Fitting a minibinder to a bacterial DNA repair methyltransferase

How can a small helical protein cover a surface where oily side chains lie right beside charged ones? This is the problem posed by the site considered here, on a bacterial methylated-DNA--protein-cysteine methyltransferase. A helical stretch of the target presents leucine, proline and tyrosine alongside glutamate and lysine, while nearby strands and loops add aspartates and exposed backbone. Burying the nonpolar groups is generally favorable, but a polar group that loses its water needs a new partner.

The structures and outcomes described here all come from computation, and no statement about binding rests on an experiment.

The target sequence is: MLLYDYLDTPIGILEIACDENYIFGICFTDQRKKTSSSLLSKQAKHELKEYFEGRRTAFSLPLRLDGTPFQKEVWKALYEIPYARTCSYKDIAVKIGRPGAARAVGQACNKNPIAIVIPCHRVIGSSKKLVGYAGGPEKKLYLLNLEQNLLKLSGQ

The starting design, an 86-residue minibinder, is: GPEDFPSKEAYRIYQQIGLSQRLINMRFHVIGLLLLDYARLKKKKLKSKDEKDWIEEIKELVPMIYNKAQESRKKLARYIKEFLKQ

Predicted starting complex, target first:
Amino acid sequence: MLLYDYLDTPIGILEIACDENYIFGICFTDQRKKTSSSLLSKQAKHELKEYFEGRRTAFSLPLRLDGTPFQKEVWKALYEIPYARTCSYKDIAVKIGRPGAARAVGQACNKNPIAIVIPCHRVIGSSKKLVGYAGGPEKKLYLLNLEQNLLKLSGQ
Amino acid sequence: GPEDFPSKEAYRIYQQIGLSQRLINMRFHVIGLLLLDYARLKKKKLKSKDEKDWIEEIKELVPMIYNKAQESRKKLARYIKEFLKQ
């Protein structure tokens, strides 16, 4: 049975969907609903709080990803992007063995079920347009600046 | 907590006030970071194509983020009025 817990962050409310074994979702929301906390959701809130305070660079949360085989390939490749590093949609397409699929990679990124922990904010378009983040470009910019300064968006 | 409020509706509105405030703060923080980058890049004698492109993108982003912040200010004003009716 899914439990839903909530964390206030500087960029909005995160809803954490989990059972006792896995995190299924972390999404920005405009409102809290009935809260059901577990040891796992409390661990997730603790790690996310440390992340927003600049004290955590990697997560140790058990994730369960539900999606198409292609989506899961993309999300697993995103998960491997290190803290404070970025790559392009083309880089991800090449990494998963589908070099012509950059547009489809972007679509899979937009469907990322586990914000921040699967770091789709670390993927930038080849034109540096930032409009491809589900929470909007300001949330993406906030997260990128938290991890590194905004000048690193230029690829250096 | 919810027990501090006269109703569930009052608590819900209070939570919306807090969210609106955080989003306003975040958006102006990001605008500040963008304007600092802009100023630093405009001062440089030699700029890469990526840096020139970033300057132009900042000019598009700042007004867009400002408009989102103003939308949150309008929501905040409405929620404050509604809260004071509770």
């Amino acid at each position: 049975m899914l439990l839903y817990d909530y964390l206030d962050t500087p960029i909005g409310i995160l809803e954490i969907a989990c059972d006792e074994n896995y995190i299924f979702g972390i999404c920005f929301t405009d409102q809290r609903k009935k809260t059901s906390s577990s040891l796992l959701s409390k661990q997730a809130k603790h790690e996310l709080k440390e992340y927003f305070e600049g004290r955590r660079t990697a997560f140790s949360l058990p994730l369960r990803l539900d999606g198409t085989p292609f989506q899961k390939e993309v999300w697993k490749a995103l998960y491997e992007i290190p803290y404070a590093r970025t790559c392009s949609y083309k880089d991800i397409a090449v990494k998963i063995g589908r070099p012509g699929a950059a547009r489809a990679v972007g679509q899979a990124c937009n469907k990322n079920p586990i914000a921040i922990v699967i770091p789709c904010h670390r993927v930038i378009g080849s034109s540096k347009k930032l409009v491809g983040y589900a929470g909007g470009p300001e949330k993406k910019l906030y997260l990128l600046n938290l991890e590194q300064n905004l000048l690193k968006l230029s690829g250096q | 907590g919810p027990e501090d409020f006269p109703s569930k509706e009052a608590y819900r509105i209070y939570q919306q006030i807090g969210l609106s405030q955080r989003l306003i703060n975040m958006r102006f923080h990001v605008i500040g970071l963008l304007l600092l980058d802009y100023a630093r890049l405009k001062k440089k004698k030699l700029k890469s194509k990526d840096e020139k492109d970033w300057i132009e993108e900042i000019k598009e982003l700042v007004p867009m983020i400002y408009n989102k912040a103003q939308e949150s200010r309008k929501k905040l004003a409405r929620y404050i009025k509604e809260f004071l009716k509770q």

The binder meets the target with two helices. Helix 1 runs from the target's strand and loop region, around D8, I13 and D30, along its helical face, from E138 to L151. Helix 2 lies against target residues P137 and E138 and also reaches L130 and L153. Each mutant is made from the best design so far and compared with it, and its substitutions are carried forward only if it ranks better.

What happens when L34F in helix 1 is combined with E60R in helix 2? The mutant ranks far worse. In the starting design, binder L34 rests against target L141, while binder E60 has no lasting contact with the target. The mutant cannot be placed on the target with confidence, so there are no new contacts to inspect. A phenyl ring may be too bulky for a spot where two leucines meet, but the charge reversal at position 60 could also contribute. Neither substitution is kept.

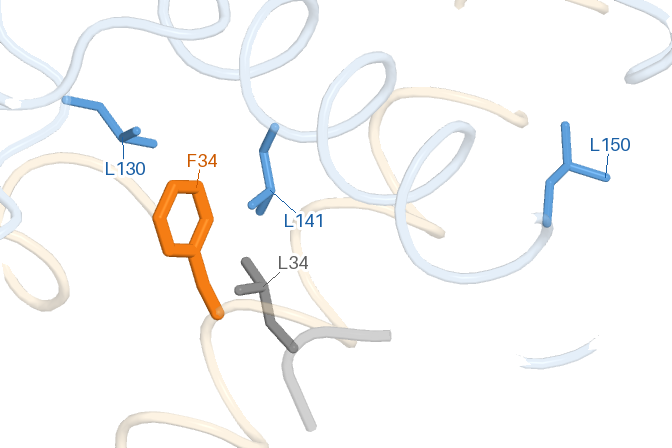
The L34F substitution is shown near target L130, L141 and L150, with the old side chain in gray, the new one in orange and the target's residues in blue. The close-ups each come from a single predicted structure, whose polar contacts are dashed; a bond that most other predictions lack is treated as absent in the text.

How does the design respond to V30D, in helix 1? Computed binding goes down sharply. Binder V30 sits against target L141 and Y142, and with aspartate in its place the prediction yields no reliable complex. The likely reason is that a carboxylate is costly to strip of water, and a leucine side chain and an aromatic ring offer little in return. Valine stays.

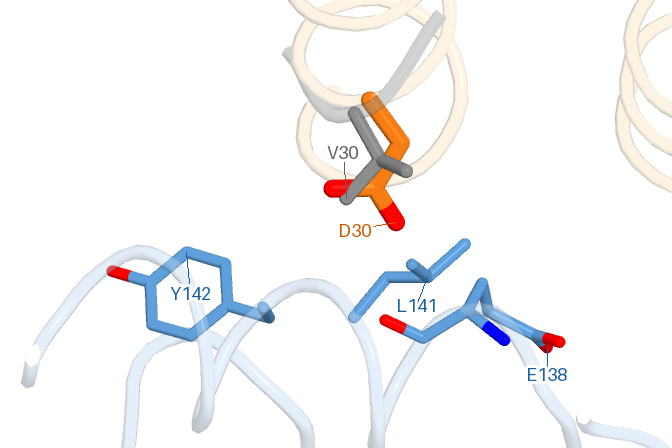
V30D is shown with target E138, L141 and Y142, with the mutant laid onto the earlier design's pose.

Does D50E, in helix 2, make a difference? Predicted binding is essentially unchanged. Binder D50 only grazes target S154, and the glutamate finds no consistent partner. Keeping the charge while adding a methylene group seems to matter little at this edge of the interface. The starting design remains the best design so far.

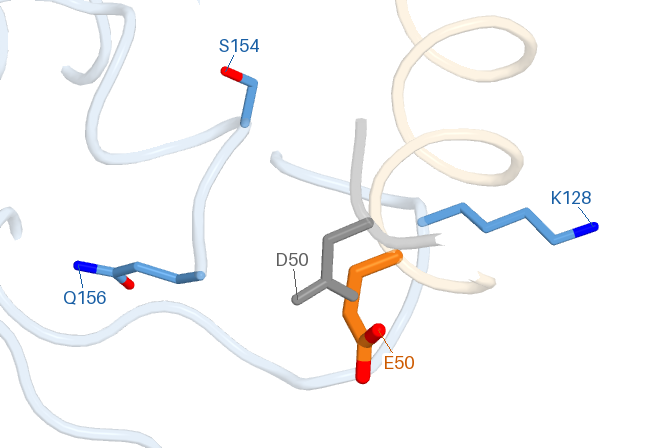
D50E is shown with target K128, S154 and Q156.

What comes of pairing L36K in helix 1 with D53A in helix 2? This mutant ranks better. Neither position is in steady contact with the target before or after the change, although binder E51 now leans on target S154. The effect may be indirect, since lysine generally suits a water-facing position better than leucine, and alanine favors a helix more than aspartate does. The contacts do not settle the cause, and neither substitution can be credited alone. Both are carried forward.

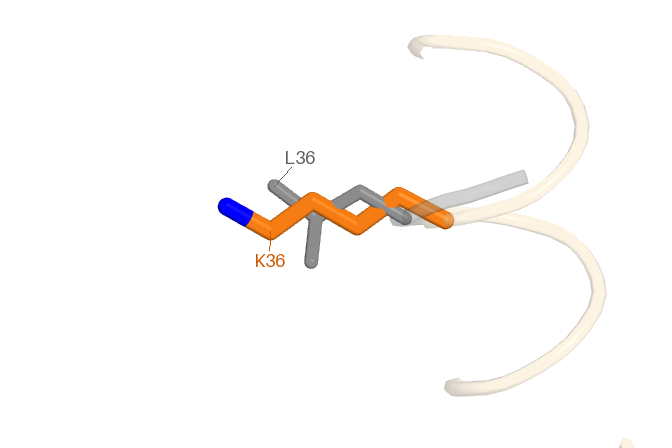
L36K is shown with no target residue close enough to be drawn.

How does H29F, in helix 1, fare? It is predicted to improve binding. Binder H29 lies against target Y142, and phenylalanine keeps the same partner. Its ring is larger and less polar than that of histidine, so it plausibly covers the tyrosine better and sheds water more easily. The gain comes even though binder E51 loses its contact with target S154 and binder W54 loses its contact with target L153. H29F joins L36K and D53A in the best design so far.

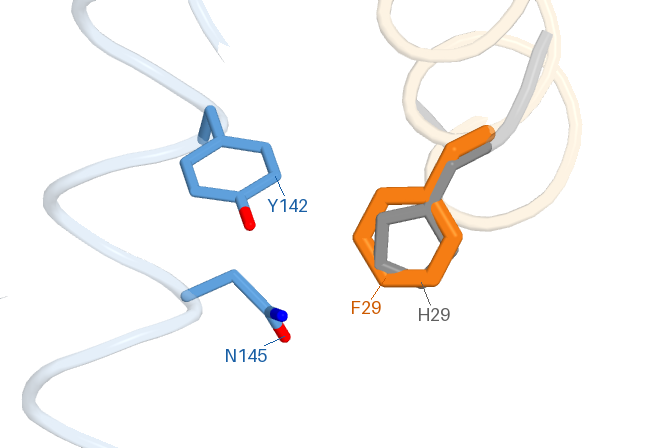
H29F is shown with target Y142 and N145.

What do Q15V and L23F, both in helix 1, do together? Predicted binding is reduced. Binder L23 only brushes target I11 and G12, whereas phenylalanine presses against both and against target P10. Binder W54 also regains target L153. However, valine gives up the light touch of binder Q15 on target R32, binder Q16 loses its hydrogen bond to the backbone of target D30, and binder L19 parts from that same aspartate. The larger ring may gain local packing at the cost of unseating this end of the helix, though Q15V could share the blame. The pair is dropped.

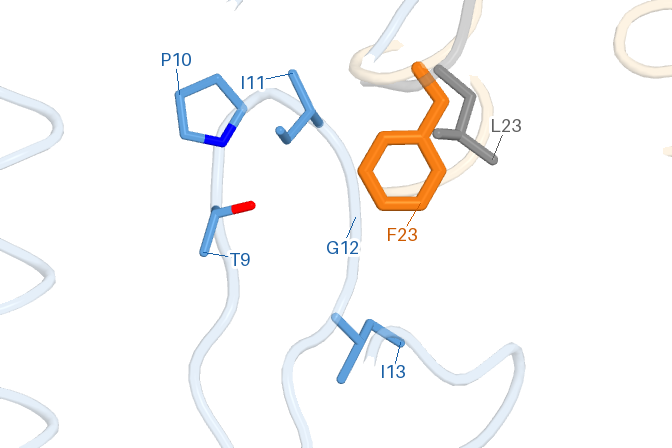
L23F is shown with target T9, P10, I11, G12 and I13.

What about L23A, at the same helix 1 position? The mutant ranks worse. Alanine no longer reaches target I11 and G12, which suggests that even the glancing contact of leucine is useful. Taken with the phenylalanine mutant, this points to a medium-sized nonpolar side chain as a good fit, although only the alanine is tested alone. The binder keeps L23.

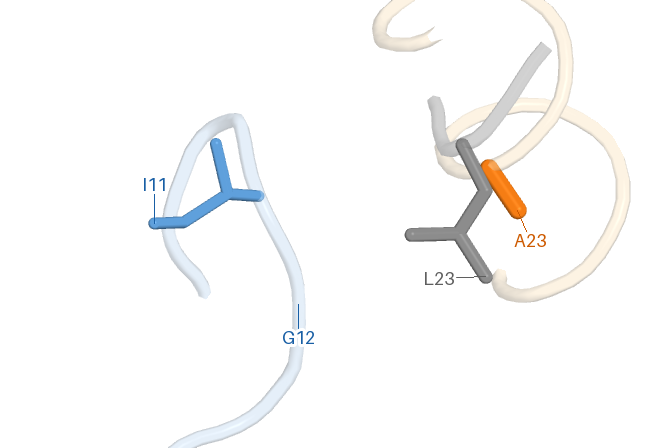
L23A is shown with target I11 and G12.

Where does a mutant with R27V in helix 1 and D50Q in helix 2 rank? It ranks far worse. Binder R27 lies along target E138 and forms a salt bridge with it, despite the nearby positive charge of target K139. Binder D50 has no regular partner in the best design so far. No dependable arrangement of the two proteins emerges for the mutant. Valine has neither the reach nor the charge to pair with a glutamate, so the missing salt bridge is the likelier cause, but R27V is not tested by itself. Both substitutions are set aside.

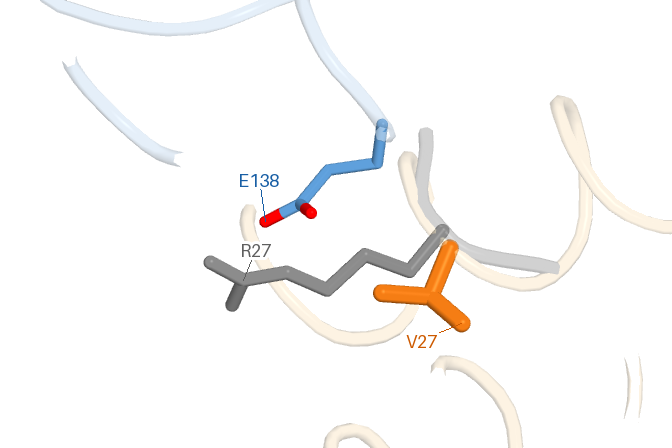
R27V is shown with target E138.

What is the effect of V30R, in helix 1? It is predicted to impair binding severely. The valine's fit against target L141 and Y142 gives way to a complex that cannot be modelled with confidence. Aspartate and arginine differ in size and carry opposite charges, yet they fare alike here. The simplest inference is that this patch favors a compact nonpolar side chain and tolerates buried charge of either sign poorly. Binder V30 is retained.

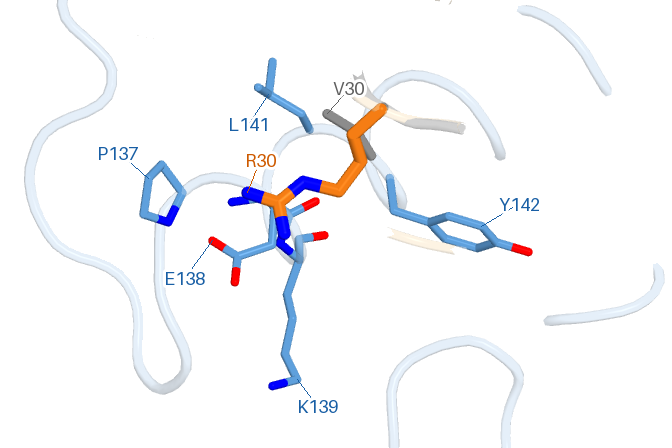
V30R is shown with target P137, E138, K139, L141 and Y142, with the mutant laid onto the earlier design's pose.

How does the charge reversal R12E, in helix 1, turn out? Computed binding stays about level. Neither the arginine nor the glutamate holds a contact with the target, which probably explains why the sign of the charge matters so little. The substitution is not carried forward.

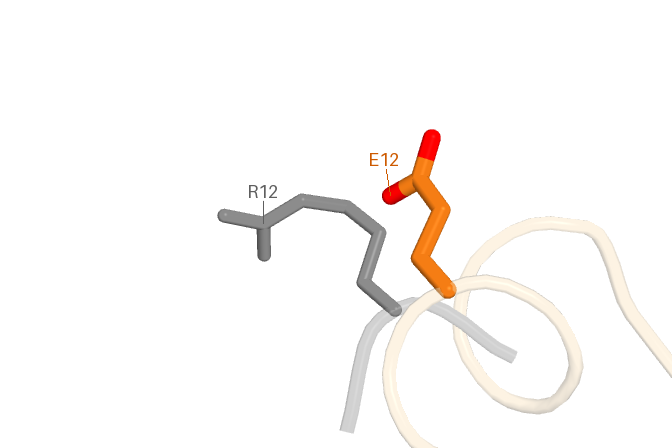
R12E is shown with no target residue near enough to appear.

What follows from L19F, in helix 1? Computed binding goes down. Binder L19 nestles against target G12, I13 and D30, spanning a strand and a neighboring loop. Phenylalanine keeps the strand contacts but loses the one with D30. Both side chains are hydrophobic, so the difference probably lies in shape, with branched leucine fitting this surface better than a flat ring. Leucine stays.

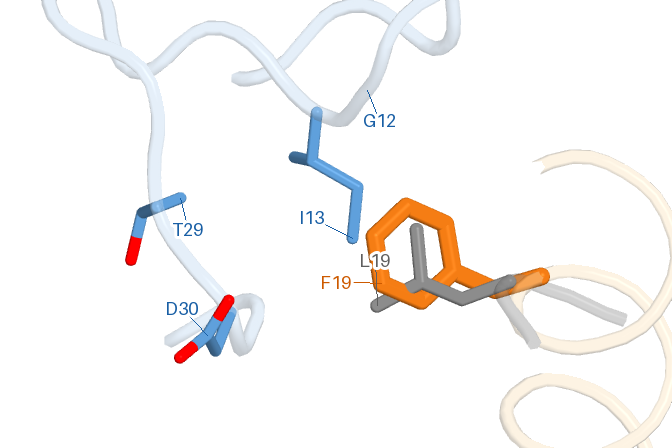
L19F is shown with target G12, I13, T29 and D30.

How do L34M in helix 1 and K68Q in helix 2 perform as a pair? Predicted binding is greatly reduced. Methionine still rests on target L141, as the leucine does. The clearer change is at binder position 68, where lysine forms a salt bridge with target E138 and neutral glutamine makes only faint contact. This fits the idea that the glutamate needs positive partners when the binder covers it, though a poorer fit of the flexible methionine cannot be excluded. Neither substitution is adopted.

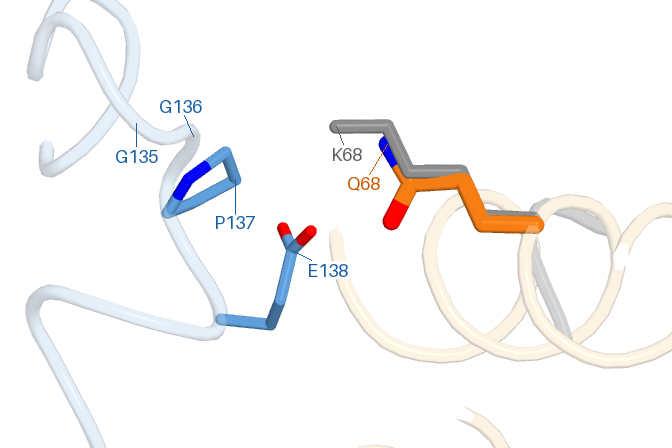
K68Q is shown with target G135, G136, P137 and E138.

Does S20Q, in helix 1, alter the ranking? Yes, computed binding goes up. Neither serine nor glutamine touches the target consistently, so the contacts do not explain the gain. Glutamine favors a helix more than serine does, and it might steady the segment carrying binder Q16, L19 and R22. S20Q becomes part of the best design so far.

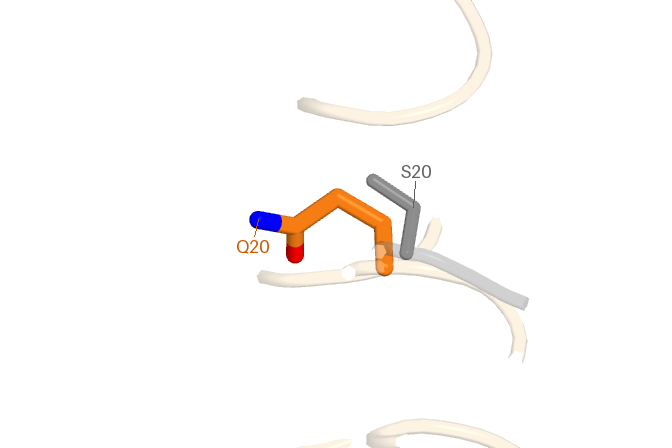
S20Q is shown with no target residue within drawing distance.

What results from L34V in helix 1 together with E57L in helix 2? The mutant ranks far worse. Valine still meets target L141. Binder E57, however, makes a hydrogen bond to the backbone of target L130, which a leucine side chain cannot do, and the leucine settles against target I124 and L141 instead. The binder shifts on the target, bringing its L33 onto target Y142 and its W54 onto target L141 and L144. Meanwhile, binder Q16 loses its hydrogen bond to the backbone of target D30, and binder L19 leaves target G12 and I13. The new hydrophobic contacts apparently fail to make up for those lost, and either substitution could drive the shift. Both are discarded.

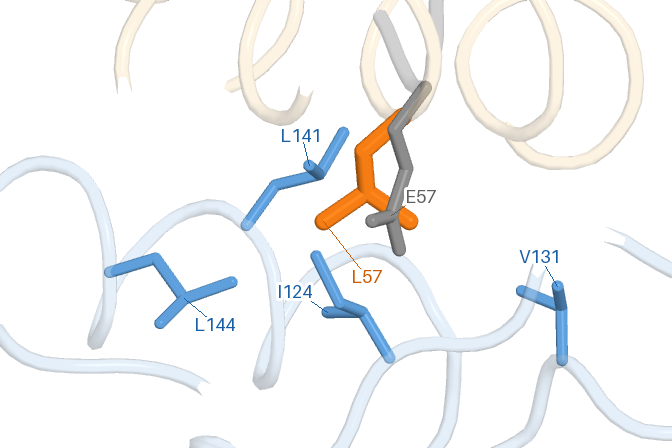
E57L is shown with target I124, V131, L141 and L144, with the old binder laid onto the new pose.

What does I55M, in helix 2, do? It leaves predicted binding about the same. Neither side chain engages the target in a sustained way, and the binder appears to accept one nonpolar residue for the other. Isoleucine is kept.

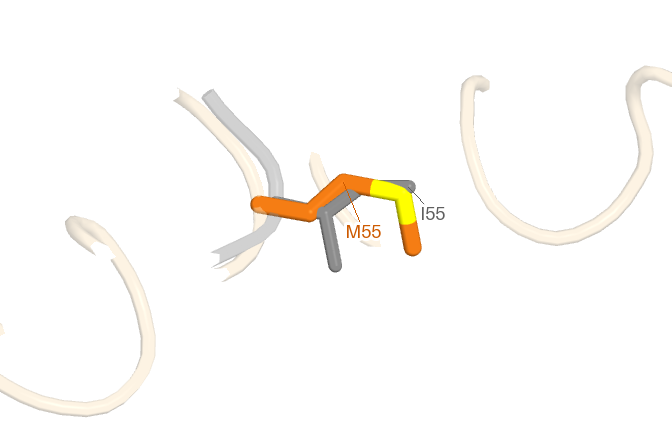
I55M is shown with no target residue close enough to be drawn.

The best design overall carries S20Q, H29F, L36K and D53A. It ranks far better than the starting design, and its interface is predicted with confidence. Of the substituted residues, only F29 is in steady contact with the target. Elsewhere in the modelled complex, binder R22 adds a hydrogen bond to the backbone of target T9, binder R40 forms one with target S154, and binder W54 lies against target L130, L153 and S154.

Its sequence is: GPEDFPSKEAYRIYQQIGLQQRLINMRFFVIGLLLKDYARLKKKKLKSKDEKAWIEEIKELVPMIYNKAQESRKKLARYIKEFLKQ

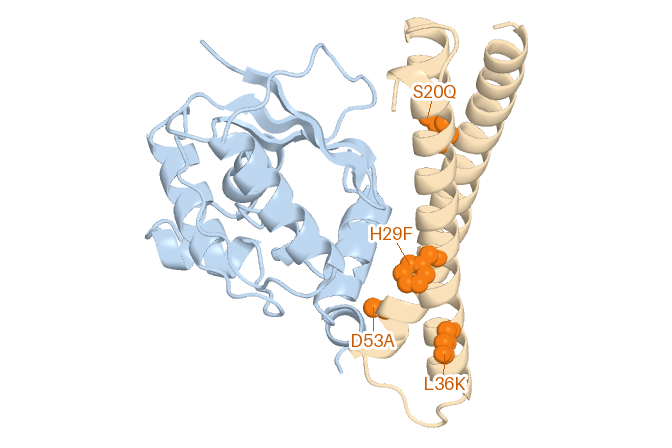
The whole final complex is shown with the target in pale blue, the binder in pale orange and the side chains that differ from the start as orange spheres.

What, then, does this target want from a binder? The predictions favor a nonpolar stripe along helix 1, with an aromatic ring at binder position 29 against target Y142 and a compact hydrophobic residue at position 30 against target L141 and Y142. Leucine is the best-supported choice at binder positions 19 and 23, and also at 34, although that position is only ever changed alongside another. Binder M26, L33, W54, L61, M64 and I65 complete the modelled packing, but their preferences are untested.

Around this stripe, the predictions favor matched polar partners. Binder R27 and K68 supply positive charge to target E138, binder R22 pairs with target D8, and binder Q16 and E57 form hydrogen bonds to the target backbone at D30 and L130, respectively. The case for these rests on modelled contacts and, for some, on paired substitutions. Away from the interface, helix-friendly residues may help indirectly. The predictions argue against charge at binder position 30, a bulky ring at 19, trimming 23 to alanine, and giving up salt bridges or backbone hydrogen bonds, even where extra hydrophobic contact comes in exchange.